User: The target is a transglutaminase-like cysteine peptidase from Emcibacteraceae, possibly just one domain of it, and the binder is a 65-residue minibinder.

Target: MNGKLLKTILVVCLYTIMTPLNSHGKPSLFGSTENEYSDLSAFKQWNDLRARHTKEESYRKSSFKRVNKHNCRMSKKFRCVSDEWTVLINELRNKPVQEQLDGVNKFFNDITYVSDEKNWKEEDYWATPDQFLNNAGDCEDFAIAKYFSLKELGFSANDLRIVVLQDQKQNLPHAVLAVYHNGKVWILDNQIQKVIPDDRIVHYNPLYSINENAWWLHKKS

Starting binder: MSREEKIEAFREARERFKRSNSKNPKKRRRALYEVFEALSELDEDDLEEVESELLDFLREFLRPQ

This is the structural model for those sequences.
């Protein structure tokens, strides 16, 4: 083996050692150590939510051809938030990724402010995007709605995670959407309106994360 | 803390979560956080030791109402 080939191999190895990545070549979420598990069967709320969402997607697609504009226009107390969501997706479909992230984050963060705060279910229930749009919700519901919005925009589940974490400033649990793009992890959050990388958010300590393919236990580094 | 004390902290946090009232979602969320916080202090060997207990906890955490 000649000296050029050996030198090239050494340079690649040193570079890899200096840029730590998780087992899938992605940045570590909030700088944490991750244990990956592929068995999602214990996450019944997540699995039930995904099944309900699939049914609602099928209904929406067939109902879109049969949407009664009269009912929607004549109900001045009730907005047709499903139609607004569909418009958002169509407007964002051909935009750059950063505009897609910003648009999705803003749309859902504004919904809670506009949708009069009602008694939400006190149990730990994971709402579908349609349920969230009609009833408001808590931090997991924002992350879930954003997750499926980006899926509709063509993001791979492999690049998306719902992250359950501790907000160390408020000493309360919180949830956000993490989006892996261009070697960074972008955070869609209802508490931080701007979409910023995870390494800019030093007070979030991740506990677990989940997508359609796996879940992860997070440990302090 | 010793290894045994960290594992016991996880088991105690899990028992507190089991006793949490589902009608008080803020208290139940805090109890849940305490379980994951205790898990985050365990190393890989400790996690392997409690793996079956962790899986049982996850089933209880996601139990339908």
């Amino acid at each position: 083996m000649n000296g050029k080939l050996l030198k090239t191999i050494l340079v690649v190895c040193l570079y890899t050692i200096m840029t730590p990545l998780n087992s899938h070549g992605k940045p570590s979420l909030f700088g944490s150590t991750e244990n990956e598990y592929s068995d999602l069967s214990a996450f019944k709320q997540w699995n039930d939510l995904r099944a309900r969402h699939t049914k609602e997607e099928s209904y929406r697609k067939s109902s879109f051809k049969r949407v009664n504009k009269h009912n929607c226009r004549m109900s001045k107390k009730f907005r047709c938030v499903s139609d607004e969501w569909t418009v958002l997706i169509n407007e964002l479909r051909n935009k750059p990724v950063q505009e897609q992230l910003d648009g999705v984050n803003k749309f859902f963060n504004d919904i809670t402010y506009v949708s009069d705060e009602k008694n939400w279910k006190e149990e730990d229930y994971w709402a579908t995007p349609d349920q969230f749009l009609n009833n408001a919700g808590d931090c997991e519901d924002f992350a879930i709605a954003k997750y499926f919005s980006l899926k509709e925009l063509g993001f791979s589940a492999n690049d998306l995670r719902i992250v359950v974490l501790q907000d160390q400033k408020q000493n309360l649990p919180h949830a956000v959407l993490a989006v892996y793009h261009n070697g960074k992890v972008w955070i869609l959050d209802n508490q931080i309106q701007k979409v910023i990388p995870d390494d800019r958010i030093v007070h979030y300590n991740p506990l677990y994360s989940i997508n359609e393919n796996a879940w992860w236990l997070h440990k302090k580094s | 803390m010793s290894r045994e004390e960290k594992i016991e902290a996880f088991r105690e946090a899990r028992e507190r979560f089991k006793r949490s009232n589902s009608k008080n979602p803020k208290k139940r969320r805090r109890a849940l956080y305490e379980v994951f916080e205790a898990l985050s202090e365990l190393d890989e060997d400790d996690l392997e030791e409690v793996e079956s207990e962790l899986l049982d906890f996850l089933r209880e955490f996601l139990r339908p109402q």

What is the site like?

Expert: Target strands present hydrophobic Leu207, Tyr208, Trp215 and Leu217, with Lys219, Lys220, acidic Asp138 and the Ala42 loop around them. The binder's second and third helices face this surface. All structures here are computer models, and every outcome is a prediction from scoring their interfaces.

User: What does R59M do?

Expert: It scores below the parent sequence. Binder Arg59, in the third helix, rests against target Ala42. Methionine keeps the length but drops the charge; the design cannot be placed reliably, so the cause is unclear.

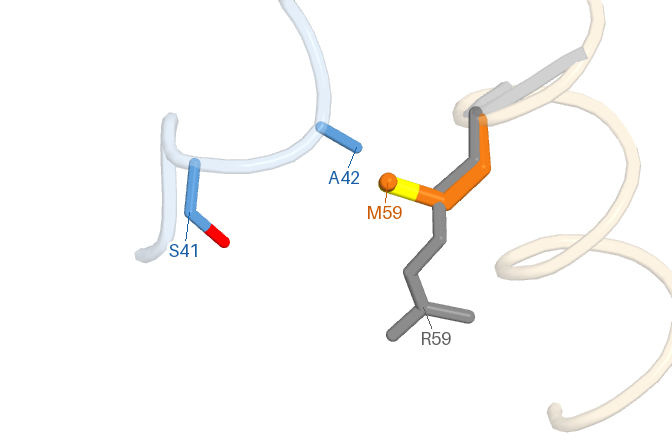
R59M overlaid on the earlier pose near target Ser41 and Ala42, with the old side chain gray, the new one orange and target residues blue. In every panel, a dashed line is a polar contact in that particular model; the discussion ignores those that don't recur across predictions.

User: And F36Y+E41R?

Expert: This design falls below the parent sequence, with an uncertain pose. In the second helix, binder Phe36 lies against target Leu207, Tyr208 and Leu217, while Glu41 forms a salt bridge with target Lys220. A hydroxyl on a greasy patch or a positive charge beside lysine could each be responsible.

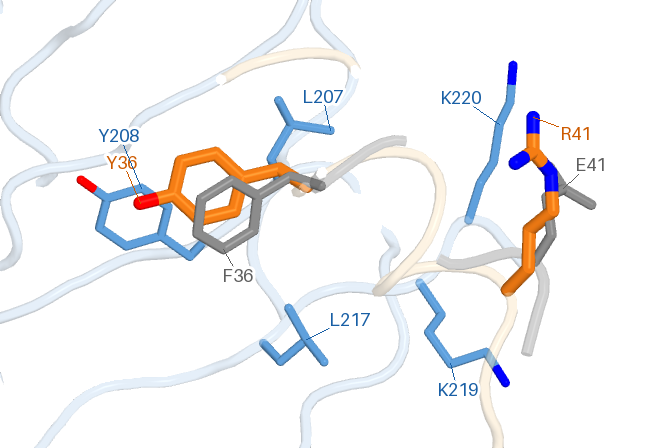
F36Y+E41R with target Leu207, Tyr208, Leu217 and Lys220.

User: How about L39E?

Expert: It scores below the parent sequence. Binder Leu39, in the second helix, covers target Leu217. The new pose is unreliable, but burying a carboxylate against leucine is probably costly.

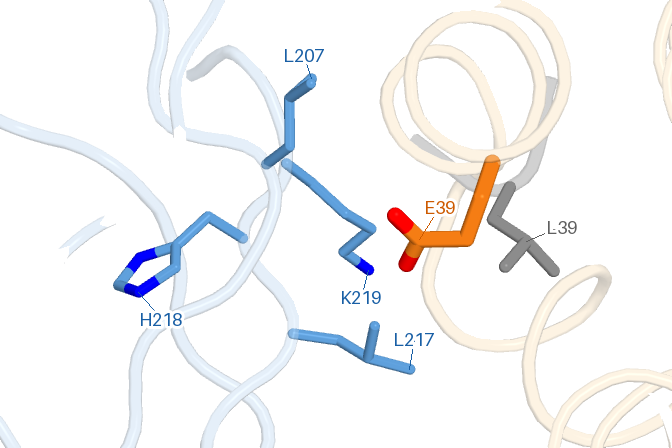
L39E with target Leu207, Leu217 and Lys219.

User: What about P25T?

Expert: The score is about level. Binder Pro25, early in the second helix, has no consistent target contact. Threonine reaches target Glu123 without apparent benefit, so proline stays.

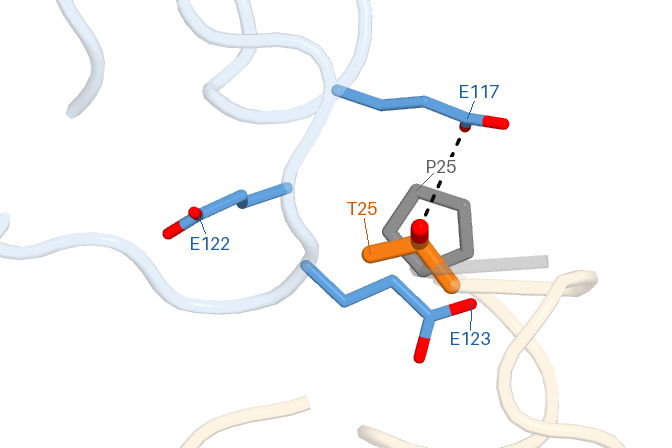
P25T with target Glu117, Glu122 and Glu123.

User: And L39R+L58E?

Expert: The pair scores below the parent sequence and has no dependable pose. Binder Leu39 meets target Leu217, and Leu58, in the third helix, meets target Phe43 and Trp215. Both substitutions put charge on hydrophobic surfaces, a plausible cost that cannot be assigned to either alone.

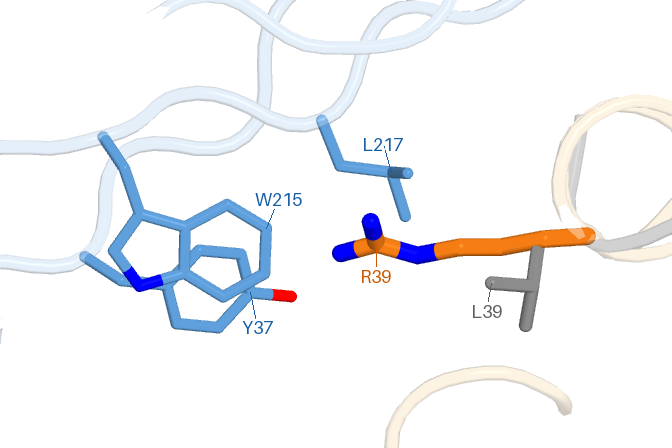
L39R overlaid on the earlier pose, with target Tyr37, Trp215 and Leu217.

User: What happens with K26G+E37T?

Expert: It scores roughly even with the parent sequence and is not kept. In the second helix, binder Lys26 has no regular partner and Glu37 only grazes target Leu207. There may be little to lose, though the new pose is uncertain.

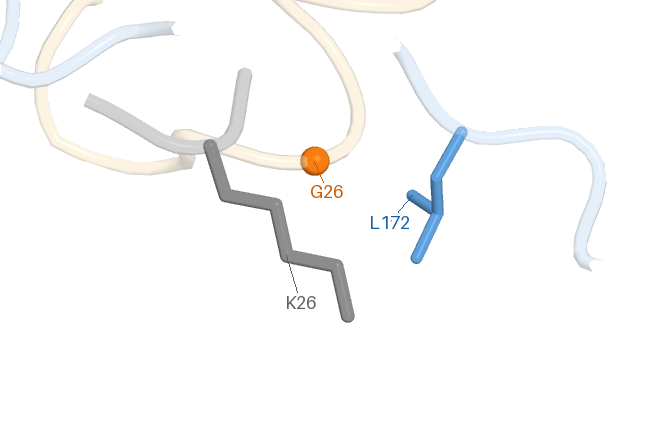
K26G with target Leu172.

User: And L62D?

Expert: It scores above the parent sequence and takes its place. Binder Leu62, at the end of the third helix, sits against target Ala42, Phe43, Lys44 and Gln45; aspartate only brushes that stretch. The pose shifts, bringing binder Glu37 against target Leu207, Glu41 against Lys220 and Phe61 against Ala42. The gain may come from this reseating more than from aspartate's own contacts.

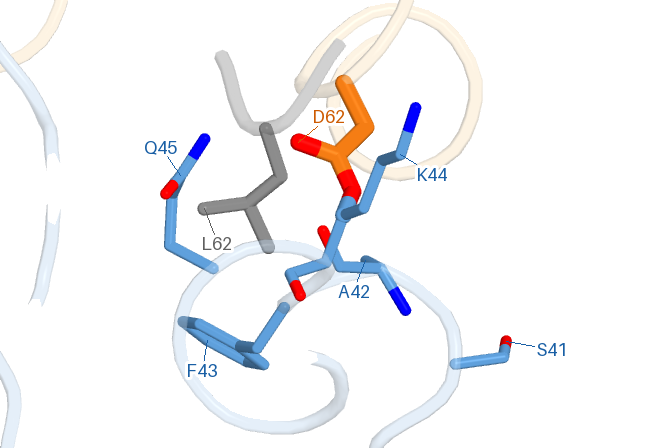
L62D with target Ser41 through Gln45.

User: What does Y33H do?

Expert: This design scores above the parent sequence and is carried forward. Binder Tyr33, in the second helix, now contacts target Val164 and Pro173. Histidine meets Pro173 and Leu207, and binder Phe36 gains contact with Leu207 too. The smaller ring may let the helix settle better.

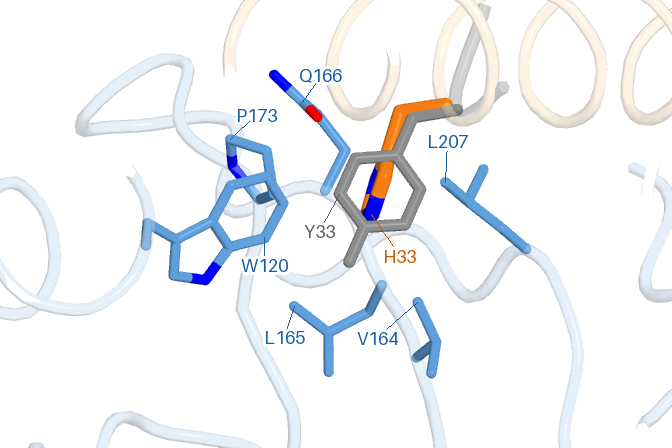
Y33H with target Val164, Gln166, Pro173 and Leu207.

User: And E37L?

Expert: It scores above the parent sequence and is adopted. Binder Glu37 leans on target Leu207; leucine keeps that contact and adds target Gln166. A nonpolar side chain probably suits Leu207 better than a carboxylate does.

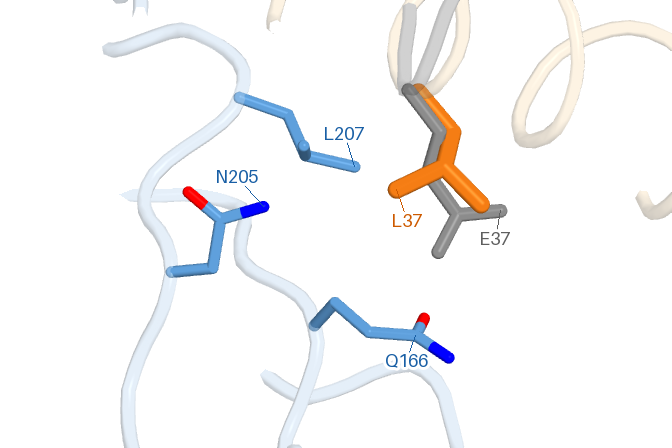
E37L with target Gln166, Asn205 and Leu207.

User: How does H33L fare?

Expert: It lands far below the parent sequence. Leucine still touches target Pro173 and Leu207, but cannot make the hydrogen bond that binder His33 forms with target Gln166 in the parent sequence. Binder Phe61 also loses target Ala42. Hydrophobic contact alone seems insufficient here.

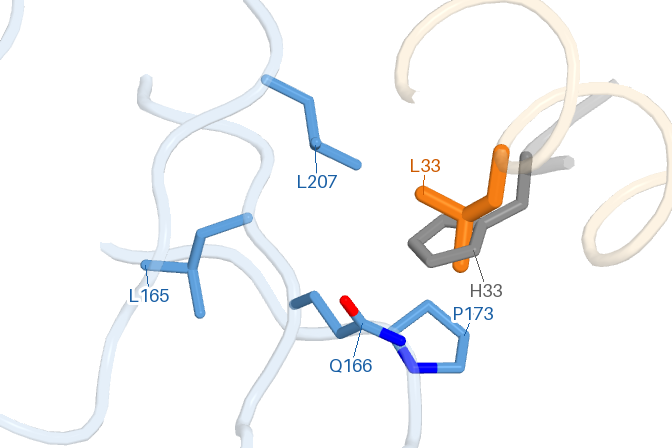
H33L with target Gln166, Pro173 and Leu207.

User: What about R29D+E44D?

Expert: The score is essentially unchanged, and neither substitution is kept. Binder Arg29, in the second helix, forms salt bridges with target Asp124, Asp138 and Glu140; aspartate loses them and puts like charge near Asp124. In the third helix, binder Asp44 trades Glu44's hydrogen bond to target Asn35 for a salt bridge with Lys219. The effects may cancel, or both may be small.

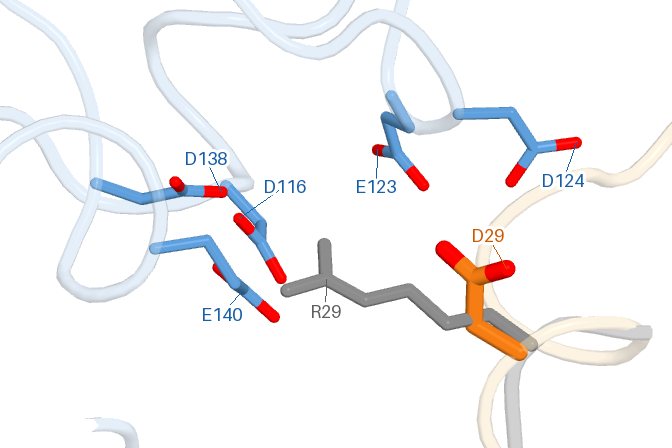
R29D with target Asp124, Asp138 and Glu140.

User: And D43L?

Expert: It about ties with the parent sequence, which stays. Binder Asp43, in the loop between the two helices, skims target Lys219. Leucine meets target Leu207 instead, but in a different pose, so this is not simply an added contact.

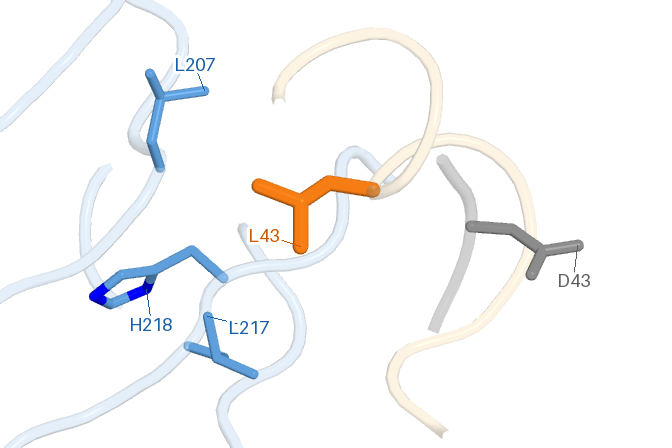
D43L with the old binder overlaid on the new pose, near target Leu207, Leu217 and His218.

User: What does L47M do?

Expert: It scores about the same and is dropped. At this third-helix position, both side chains lie against target Leu217 and Lys219. Binder Arg29 gains a hydrogen bond to the backbone of target Glu123, with no evident payoff.

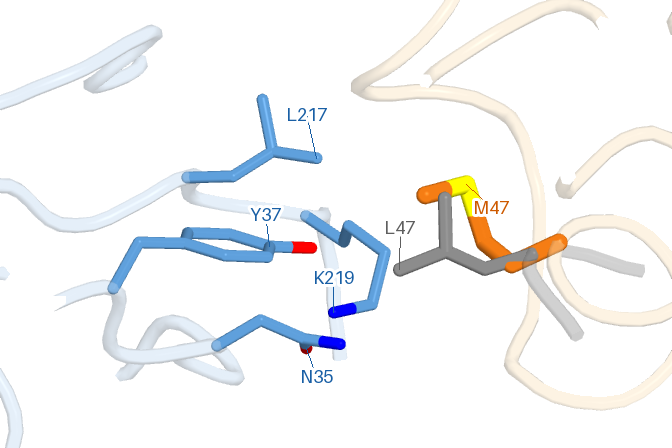
L47M with target Leu217 and Lys219.

User: And E44D+L55M?

Expert: This design scores above the parent sequence and replaces it. Binder Asp44 again swaps the hydrogen bond to target Asn35 for a salt bridge with Lys219. In the third helix, Met55 lightly touches target Tyr37, where Leu55 has no lasting contact, while binder Asp62 loses target Lys44. The salt bridge is a plausible contributor, but neither substitution is tested alone.

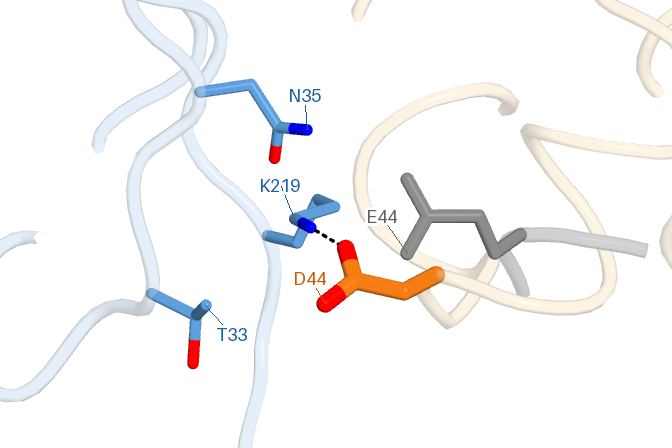
E44D with target Thr33, Asn35 and Lys219.

User: What about L47M on this parent sequence?

Expert: Again the score is level, and leucine stays. Methionine makes the same contacts with target Leu217 and Lys219, so either nonpolar side chain appears to fit.

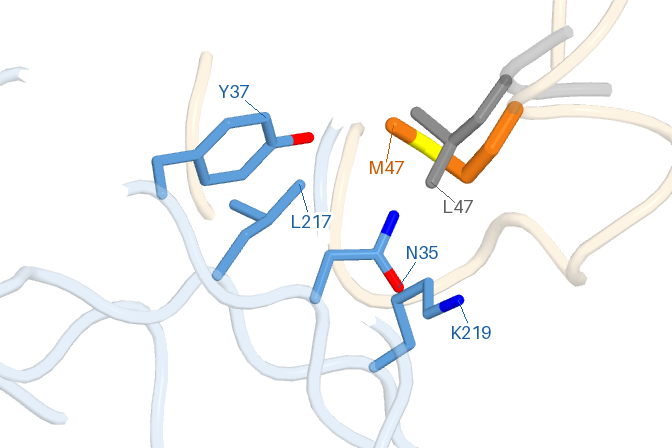
L47M with target Asn35, Tyr37, Leu217 and Lys219.

User: Which design is best overall?

Expert: The one carrying Y33H+E37L+E44D+L55M+L62D. It scores far above the start, and its interface is predicted with confidence.

Final binder: MSREEKIEAFREARERFKRSNSKNPKKRRRALHEVFLALSELDDDDLEEVESELMDFLREFDRPQ

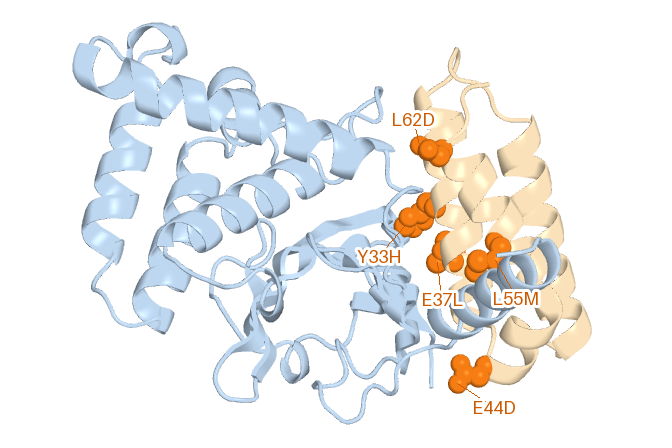
The final complex, with the target pale blue, the binder pale orange and side chains that differ from the start as orange spheres.

User: So what does this target want from a binder?

Expert: The predictions favor a hydrophobic center: binder Phe36, Leu37, Leu39 and leucine or methionine at 47 over target Leu207, Tyr208 and Leu217, with Leu58 and Phe61 toward target Trp215, Ala42 and Phe43. At binder position 33 they favor histidine, a compact ring that can hydrogen-bond to target Gln166, over tyrosine and especially leucine. At 62, aspartate beats leucine.

Around that center, the best model pairs opposite charges: binder Glu41 with target Lys220, Asp44 with Lys219, and Arg29 with the acidic cluster, though no design isolates their value. Met55 likewise helps only as part of a pair, if at all.

The predictions disfavor charge at binder position 39 and methionine in place of Arg59. Tyrosine at 36, arginine at 41 and glutamate at 58 are also suspect, although each appears only alongside another substitution.